The binder covers a surface of a C1q domain protein from Eubacteriales that is built mainly from β-strands, where exposed aliphatic side chains and a tryptophan lie beside a cluster of asparagine and glutamine residues.

The target sequence is: MQVQLQGSSGGTVANNVNVLFDTVINSPSANITYNAGTGTFFVQQPGNYLISWWVNTDGAGAETTVNFGIRVLSGSVFPSVFASSPSPVTTLQLNGSVLLTVTGTPTTFSLFNNSGATVSYGTSDVQANLVIIGLT

The starting design, an 84-residue minibinder, is: SRERRLVVAANAAADPQSGFTSDDLLQINLDQLRNQAAHGVDSVDILIITRDRAEAEADAEALRAEWRRLGKTNITIETFDLNQ

Predicted complex (target, then binder):
Amino acid sequence: MQVQLQGSSGGTVANNVNVLFDTVINSPSANITYNAGTGTFFVQQPGNYLISWWVNTDGAGAETTVNFGIRVLSGSVFPSVFASSPSPVTTLQLNGSVLLTVTGTPTTFSLFNNSGATVSYGTSDVQANLVIIGLT
Amino acid sequence: SRERRLVVAANAAADPQSGFTSDDLLQINLDQLRNQAAHGVDSVDILIITRDRAEAEADAEALRAEWRRLGKTNITIETFDLNQ
Repeated sequence: MQVQLQGSSGGTVANNVNVLFDTVINSPSANITYNAGTGTFFVQQPGNYLISWWVNTDGAGAETTVNFGIRVLSGSVFPSVFASSPSPVTTLQLNGSVLLTVTGTPTTFSLFNNSGATVSYGTSDVQANLVIIGLT
Repeated sequence: SRERRLVVAANAAADPQSGFTSDDLLQINLDQLRNQAAHGVDSVDILIITRDRAEAEADAEALRAEWRRLGKTNITIETFDLNQ
């Protein structure tokens, strides 16, 4: 599955809030579904999955680094995995990846803002992208 | 920035039952590089997870060519074949 955020140019995401991807680009399998209202993904089969994502940001304020991560909300026991900017910056692309092990089904996860502050999305046509693909 | 960006990616051969075409995953990975270049990234390390090394090496050549087209030089691409 691939999803994008296309409708939040100049928008924001609050601390501890899921990125609400609004566009499904590719959904080639029923194994993975997405709820746009909650920003949550549902994985229906056990296995190992690659999640790769990026977010275009316009910062979190002068003294706050930008930090986003993947969190598992239910179904599997898996630690949250984060990526952060090296310093407070106004404009950056942040990317991350995780190898997710799904043991219980459905497993739900999200990409969320863990910065401790509201983050501004960049003004690009696409503000965020996430892809998930099975490896097993 | 002088920071190297690590990208972990897969090609379509990593999961033949995903329903992604080879072009779908290649375009996803090309768009990642384009977005990084547009945001001041100058150095990228990519790991391509695959079940078809030849297809992954072809994808790697396409990604190197795109990075050069964007006016960048510093890229390293490695493949990891899940078929041992």

It meets the target chiefly through its first strand, its first helix and the adjoining loops. All structures and outcomes here are computational predictions, which real binding may not follow. Each step is compared with the parent sequence, the best design up to that point, and substitutions are always in the binder.

Step 1 introduces Arg5→Ile/Phe20→Leu/Asp24→Tyr. Arg5, in the first strand, hydrogen-bonds to target Gln93 and Asn95; the loop residue Phe20 rests against target Met1, Asn26 and Pro28; and helical Asp24 grazes that same Asn26. Predicted affinity falls sharply, and the variant cannot be placed reliably on the target. Lost hydrogen bonds and a lost aromatic ring are both plausible causes.

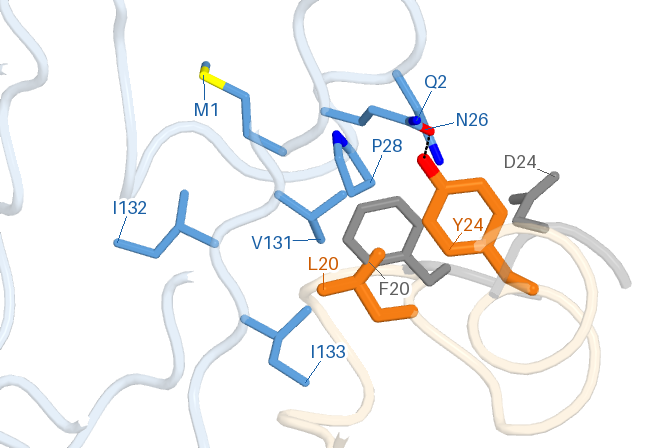
Phe20→Leu/Asp24→Tyr near target Met1, Asn26 and Pro28, with old side chains in gray, new ones in orange and target residues in blue. Throughout, dashed lines are the polar contacts of just the one model drawn; the text counts only contacts that most of the models share.

Step 2 makes Arg5→Leu/Val8→Ile/Ala14→Ser. Along the strand from Arg5, Val8 lies against target Leu50 and Ser97 and bonds through its backbone to target Ser52, while the loop residue Ala14 skims target Gly134 and Leu135. The variant ranks far lower, with no dependable binding mode. Leucine cannot reproduce the arginine's polar contacts, and isoleucine may crowd the strand.

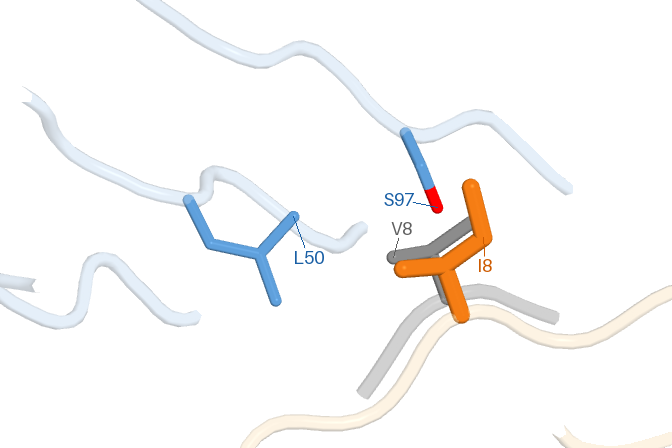
Val8→Ile beside target Leu50 and Ser97.

In step 3, Ala14→Gly/Ser18→Ala alters the loop after the first strand, where Ala14 makes only light contact and Ser18 leans on target Ile133. Predicted affinity decreases greatly, and the binder's position becomes uncertain. Added flexibility or the missing hydroxyl might unsettle the loop.

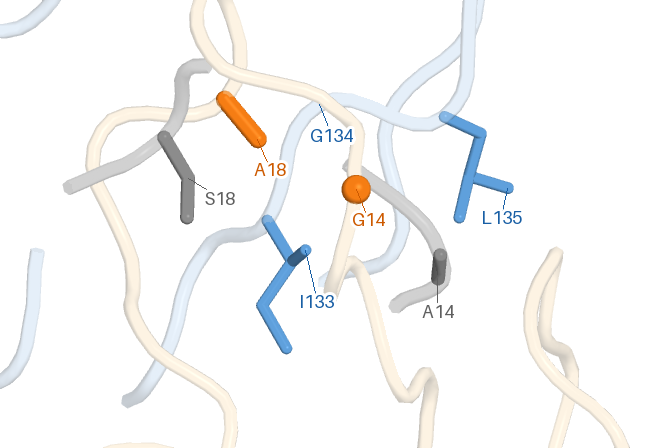
Ala14→Gly/Ser18→Ala alongside target Ile133, Gly134 and Leu135.

Step 4, Arg5→Glu/Asn35→Thr, replaces the hydrogen-bonding arginine and a helix residue that sits against target Trp54 and bonds to target Asn56. The design ranks much lower and yields no trustworthy complex. Charge reversal may disturb the strand's polar contacts, and β-branched threonine may suit the helix poorly.

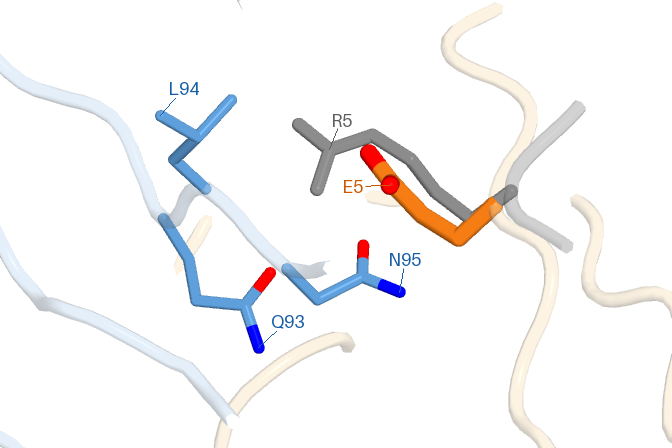
Arg5→Glu, overlaid on the parent pose, near target Gln93, Leu94 and Asn95.

Step 5 tests Ala9→Tyr/His39→Gln. Ala9, in the first strand, brushes target Leu50, and His39, in the loop beyond the helix, contacts target Asn56 and Gln93. A steep fall in predicted affinity follows, leaving the arrangement unresolved. There may be too little room for tyrosine, or glutamine may pack less well than the flat imidazole ring.

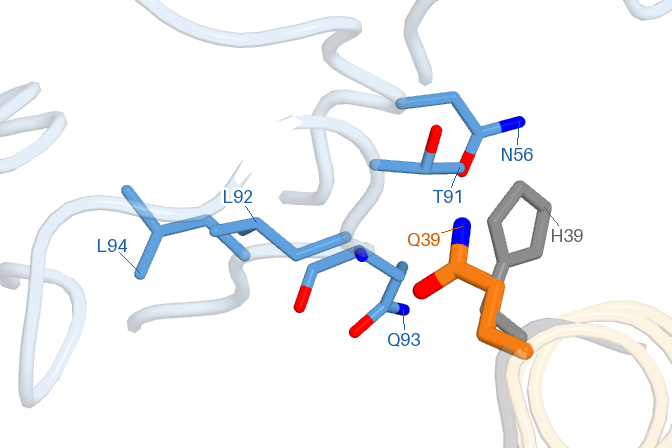
His39→Gln, superimposed on the parent pose, beside target Asn56 and Gln93.

Step 6 brings Glu3→Leu/Asp24→Tyr. Glu3, early in the first strand, lies against target Pro86, while Asp24 only just reaches target Asn26. This variant ranks far lower. Tyr24 now covers that asparagine and hydrogen-bonds to target Gln2, but Leu3 finds no lasting partner. Binder Arg5 and Val8 lose hydrogen bonds to target Gln93 and Ser52, respectively, and binder Ser18 leaves target Ile133. These scattered losses appear to outweigh the local gain.

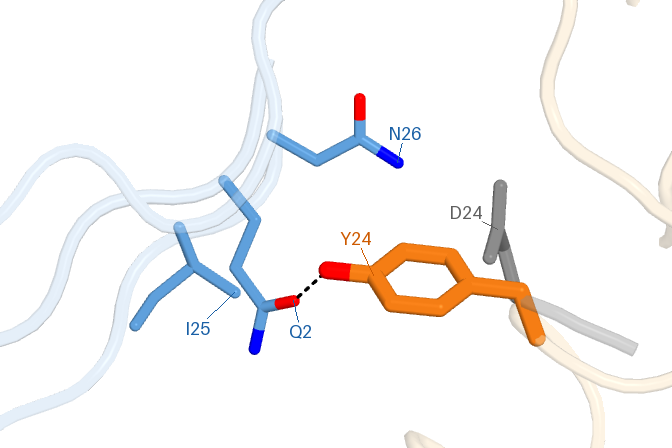
Asp24→Tyr with target Gln2, Ile25 and Asn26.

Step 7 combines Glu3→Tyr/Ala14→Tyr/Ile28→Tyr. Glu3 and Ala14 make the contacts already described, and Ile28 extends from the helix onto target Gln2 and Val131. Predicted affinity decreases markedly, and no clear docking emerges. An aromatic ring may be too bulky for the space isoleucine fills, although either of the other tyrosines could be responsible.

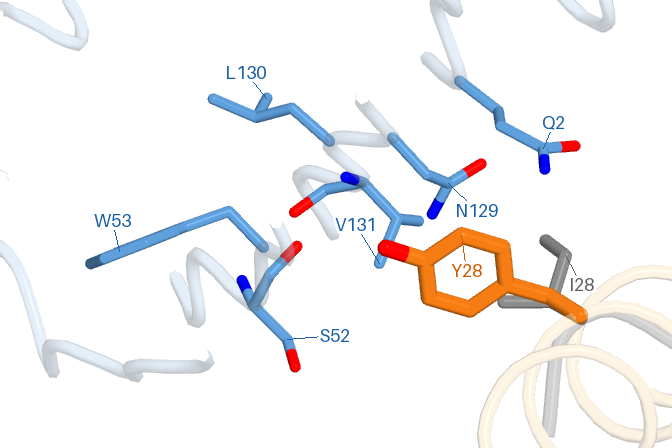
Ile28→Tyr, laid onto the parent pose, near target Gln2, Ser52 and Val131.

Step 8 applies Gly19→Met/Asn35→Met/Gln36→Tyr. Gly19 lightly touches target Pro28 from its loop, Asn35 engages target Trp54 and Asn56, and its helical neighbour Gln36 grazes target Gln93 and Asn95. The result ranks much lower, without a credible placement. Larger, less polar side chains may fit this amide-rich patch badly, or the loop may need glycine's backbone freedom.

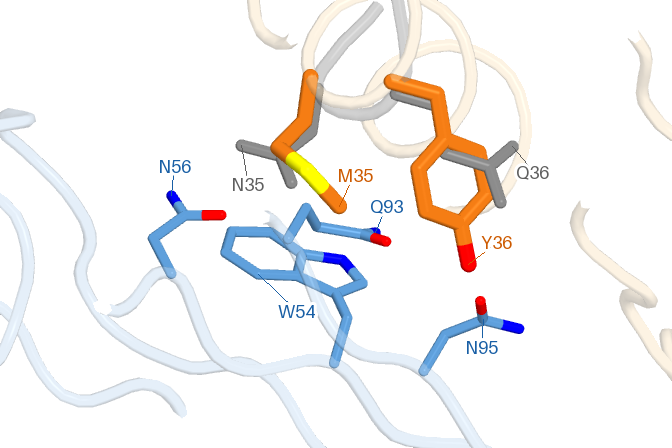
Asn35→Met/Gln36→Tyr, overlaid on the parent pose, facing target Trp54, Asn56, Gln93 and Asn95.

In step 9 the substitutions are Val7→Ile/Asp24→Glu/His39→Gln. Strand residue Val7 and Asp24 make marginal contact with target Asn95 and Asn26, respectively, and His39 lies on target Asn56 and Gln93. Predicted affinity falls heavily, and the complex is poorly defined. The recurrence of Gln39 from step 5 suggests that the histidine matters, but neither step isolates it.

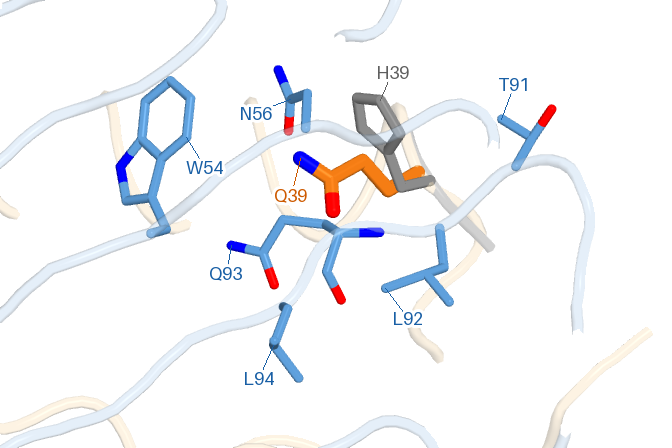
His39→Gln, placed on the parent pose, near target Trp54, Asn56 and Gln93.

Step 10 introduces Leu6→Tyr/Gln17→Asp. Leu6 hydrogen-bonds through its strand backbone to target Asn95, whereas the loop residue Gln17 has no persistent contact. Predicted affinity increases, and this variant becomes the parent sequence. Tyr6 keeps the backbone bond, Asp17 remains unengaged, and binder Glu3 parts from target Pro86. The contacts do not explain the gain, which cannot be assigned to either substitution alone.

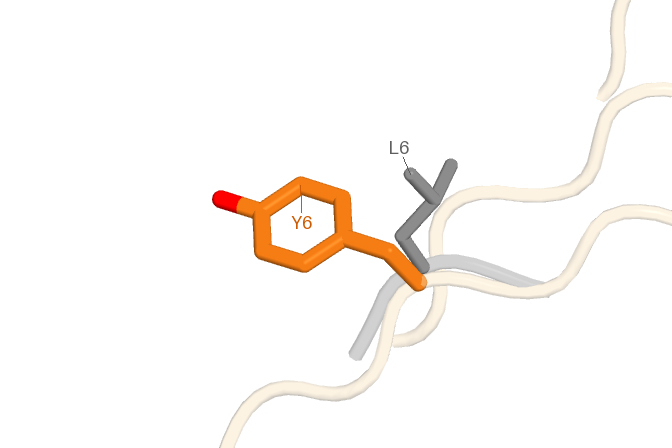
Leu6→Tyr, with no target residue near enough to be drawn.

Step 11 makes Asn11→Ile/Asp15→Glu in the loop after the first strand. Asn11 skims target Ile133; Asp15 contacts target Ile133 and Gly134 and, in the new parent sequence, bonds to that glycine's backbone. The variant ranks far lower, and its orientation is uncertain. Glutamate preserves the charge, so its extra length may be at fault, as may isoleucine's restricted backbone.

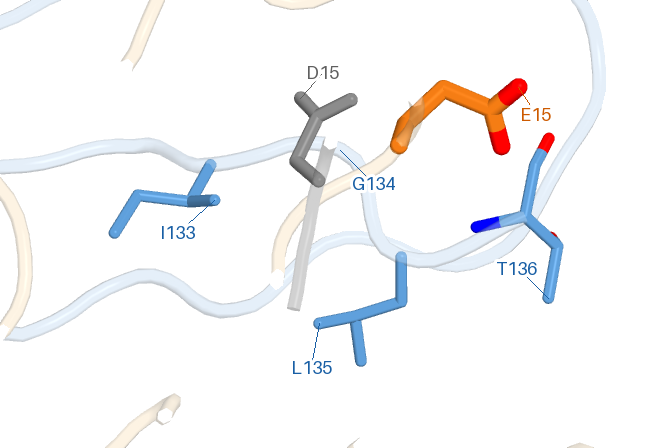
Asp15→Glu beside target Ile133, Gly134, Leu135 and Thr136.

Step 12 tests Ile49→Met/Leu82→Ile. Ile49, in the second strand, rests on target Leu135, which Leu82 near the binder's C-terminus scarcely reaches. Predicted affinity decreases substantially. Both new side chains nevertheless pack against that leucine, and binder Leu25 gains contact with target Ile133. The contacts leave this result unexplained; more hydrophobic packing need not improve a prediction.

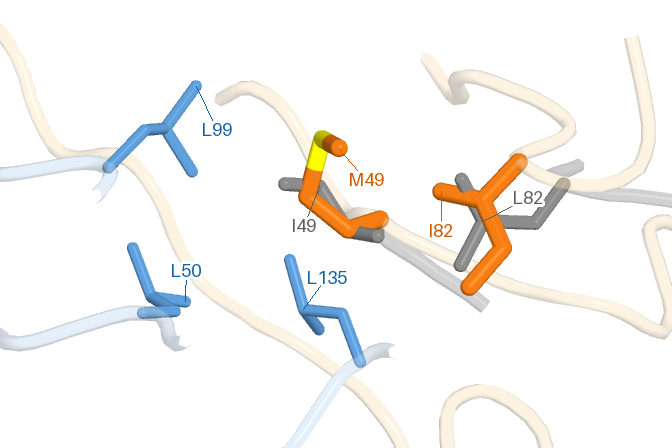
Ile49→Met/Leu82→Ile near target Leu50, Leu99 and Leu135.

Step 13 pairs Arg5→Tyr/Phe20→Leu. Arg5 here bonds to the backbone and side chain of target Gln93, and Phe20 still covers target Met1, Asn26 and Pro28. The design ranks much lower, with no reliable geometry. As in step 1, the arginine's polar reach, the phenylalanine's broad surface or both may be missed.

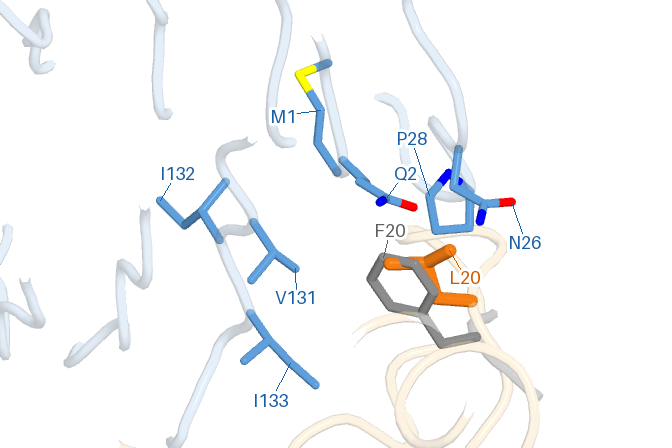
Phe20→Leu, superimposed on the parent pose, among target Met1, Asn26, Pro28 and Ile133.

Step 14 applies Ala14→Asp/Asp15→Asn/Asn35→Trp, changing the loop that meets target Ile133 to Leu135 and the helix position against target Trp54 and Asn56. Predicted affinity falls steeply, and the binder has no well-defined position. Moving the negative charge could distort the loop, while the new indole could collide with the target's tryptophan.

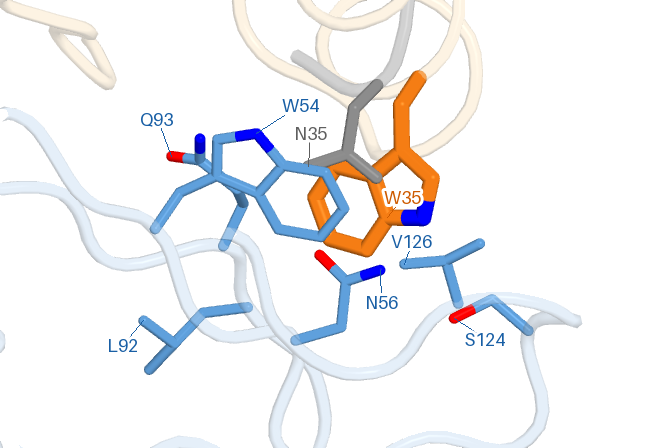
Asn35→Trp, laid onto the parent pose, next to target Trp54, Asn56 and Gln93.

In step 15, Asp15→Tyr/Asn35→Asp replaces the residues that hydrogen-bond to target Gly134 and Asn56, respectively. The variant ranks far below the parent sequence and gives no convincing complex. Tyrosine may be too large for the loop, and aspartate, although shaped like asparagine, lacks its side-chain hydrogen-bond donor.

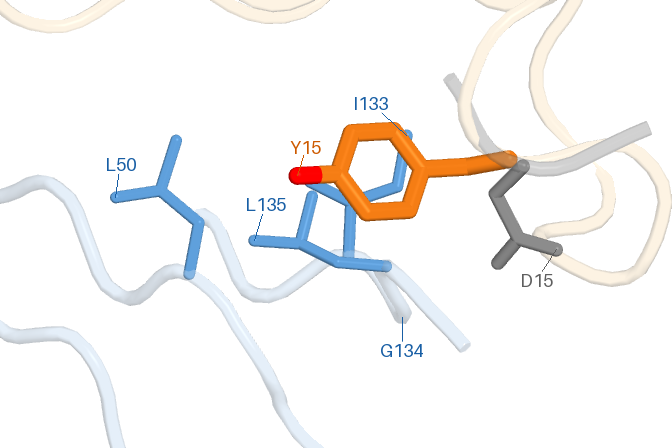
Asp15→Tyr, overlaid on the parent pose, near target Leu50, Ile133, Gly134 and Leu135.

Step 16 brings Ala9→Val/Phe20→Leu/Ile28→Met. Ala9 borders target Leu50, Phe20 occupies the patch around target Met1, and Ile28 sits on target Gln2 and Val131. There is a large decrease in predicted affinity, with the binding mode left in doubt. All the replacements are hydrophobic, which suggests that shape matters at one or more of these sites.

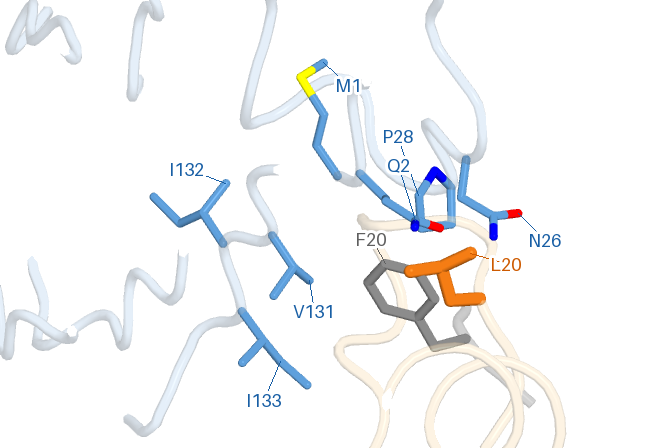
Phe20→Leu, placed on the parent pose, with target Met1, Asn26, Pro28 and Val131.

Step 17 combines Arg4→Glu/Asn11→Gly/Gln36→Asn. Arg4, in the first strand, has no stable partner on the target, Asn11 brushes target Ile133, and Gln36 now lies against target Gln93. Predicted affinity rises, and the substitutions are kept. Glu4 packs against target Asn95 and hydrogen-bonds to its backbone and side chain. Asn36 also bonds to that asparagine and stays against target Gln93, adding a bond to it through its own backbone, while Gly11 makes no lasting contact.

The rest of the strand rearranges as well. Binder Arg2 reaches target Leu92, binder Val7 settles on target Leu50, and binder Arg5 gives up its bonds to target Gln93. Binder Tyr6 exchanges its backbone bond to target Asn95 for packing. The strand seems to slide along the target, and the polar network around target Asn95 may account for the gain, though no substitution is tested alone.

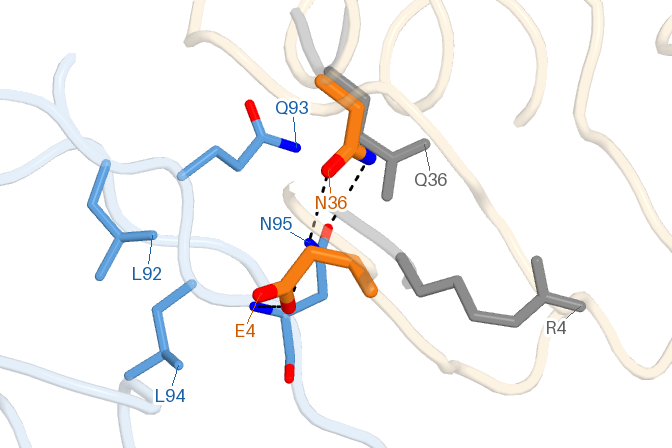
Arg4→Glu/Gln36→Asn beside target Leu92, Gln93, Leu94 and Asn95.

The best design overall carries Arg4→Glu/Leu6→Tyr/Asn11→Gly/Gln17→Asp/Gln36→Asn, from steps 10 and 17, and ranks far higher than the starting design.

Its sequence is: SREERYVVAAGAAADPDSGFTSDDLLQINLDQLRNNAAHGVDSVDILIITRDRAEAEADAEALRAEWRRLGKTNITIETFDLNQ

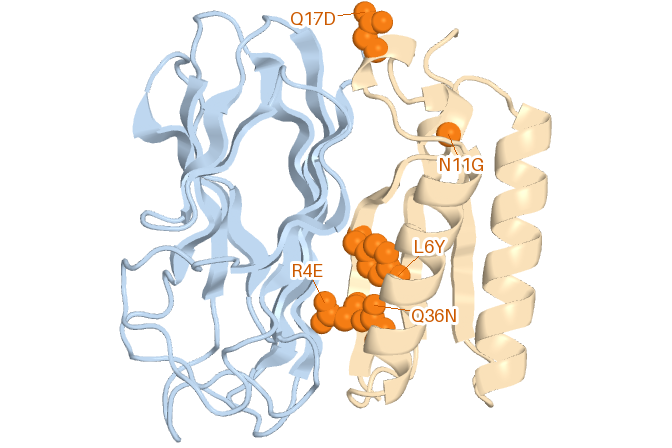
The whole final complex, with the target in pale blue, the binder in pale orange and side chains that differ from the start as orange spheres.

In this confidently modelled interface, the predictions favor hydrogen-bonding partners for the target's amide cluster: binder Glu4, Gln32 and Asn36 around target Asn95, and binder His39 against target Asn56 and Gln93. Binder Gln32 and Asn35 also lay their modest polar side chains on target Trp54. Along the binder's strand, Tyr6 covers target Asn95, and the compact Val7 rests on target Leu50 and Ser97 while its backbone bonds to target Ser52 and Ser97. The more hydrophobic patch around target Met1, Val131 and Ile133 takes the binder's aromatic Phe20 and aliphatic Leu25 and Ile28. Near the target's C-terminus, the backbone of its Gly134 and Leu135 is held by the binder's Asp15 backbone and by its Arg51.

The predictions disfavor variants that shrink binder Phe20, replace Asp15, Ile28, Asn35 or His39, or enlarge Ala9 or Ala14. Every variant replacing Arg5 also ranks lower, although that residue loses its hydrogen bonds to the target in the best design. Because substitutions always come in groups, these cautions apply most firmly to the combinations tried. Neither chemical similarity nor an added local contact ensures higher predicted affinity, so each substitution is best judged by its effect on the whole interface.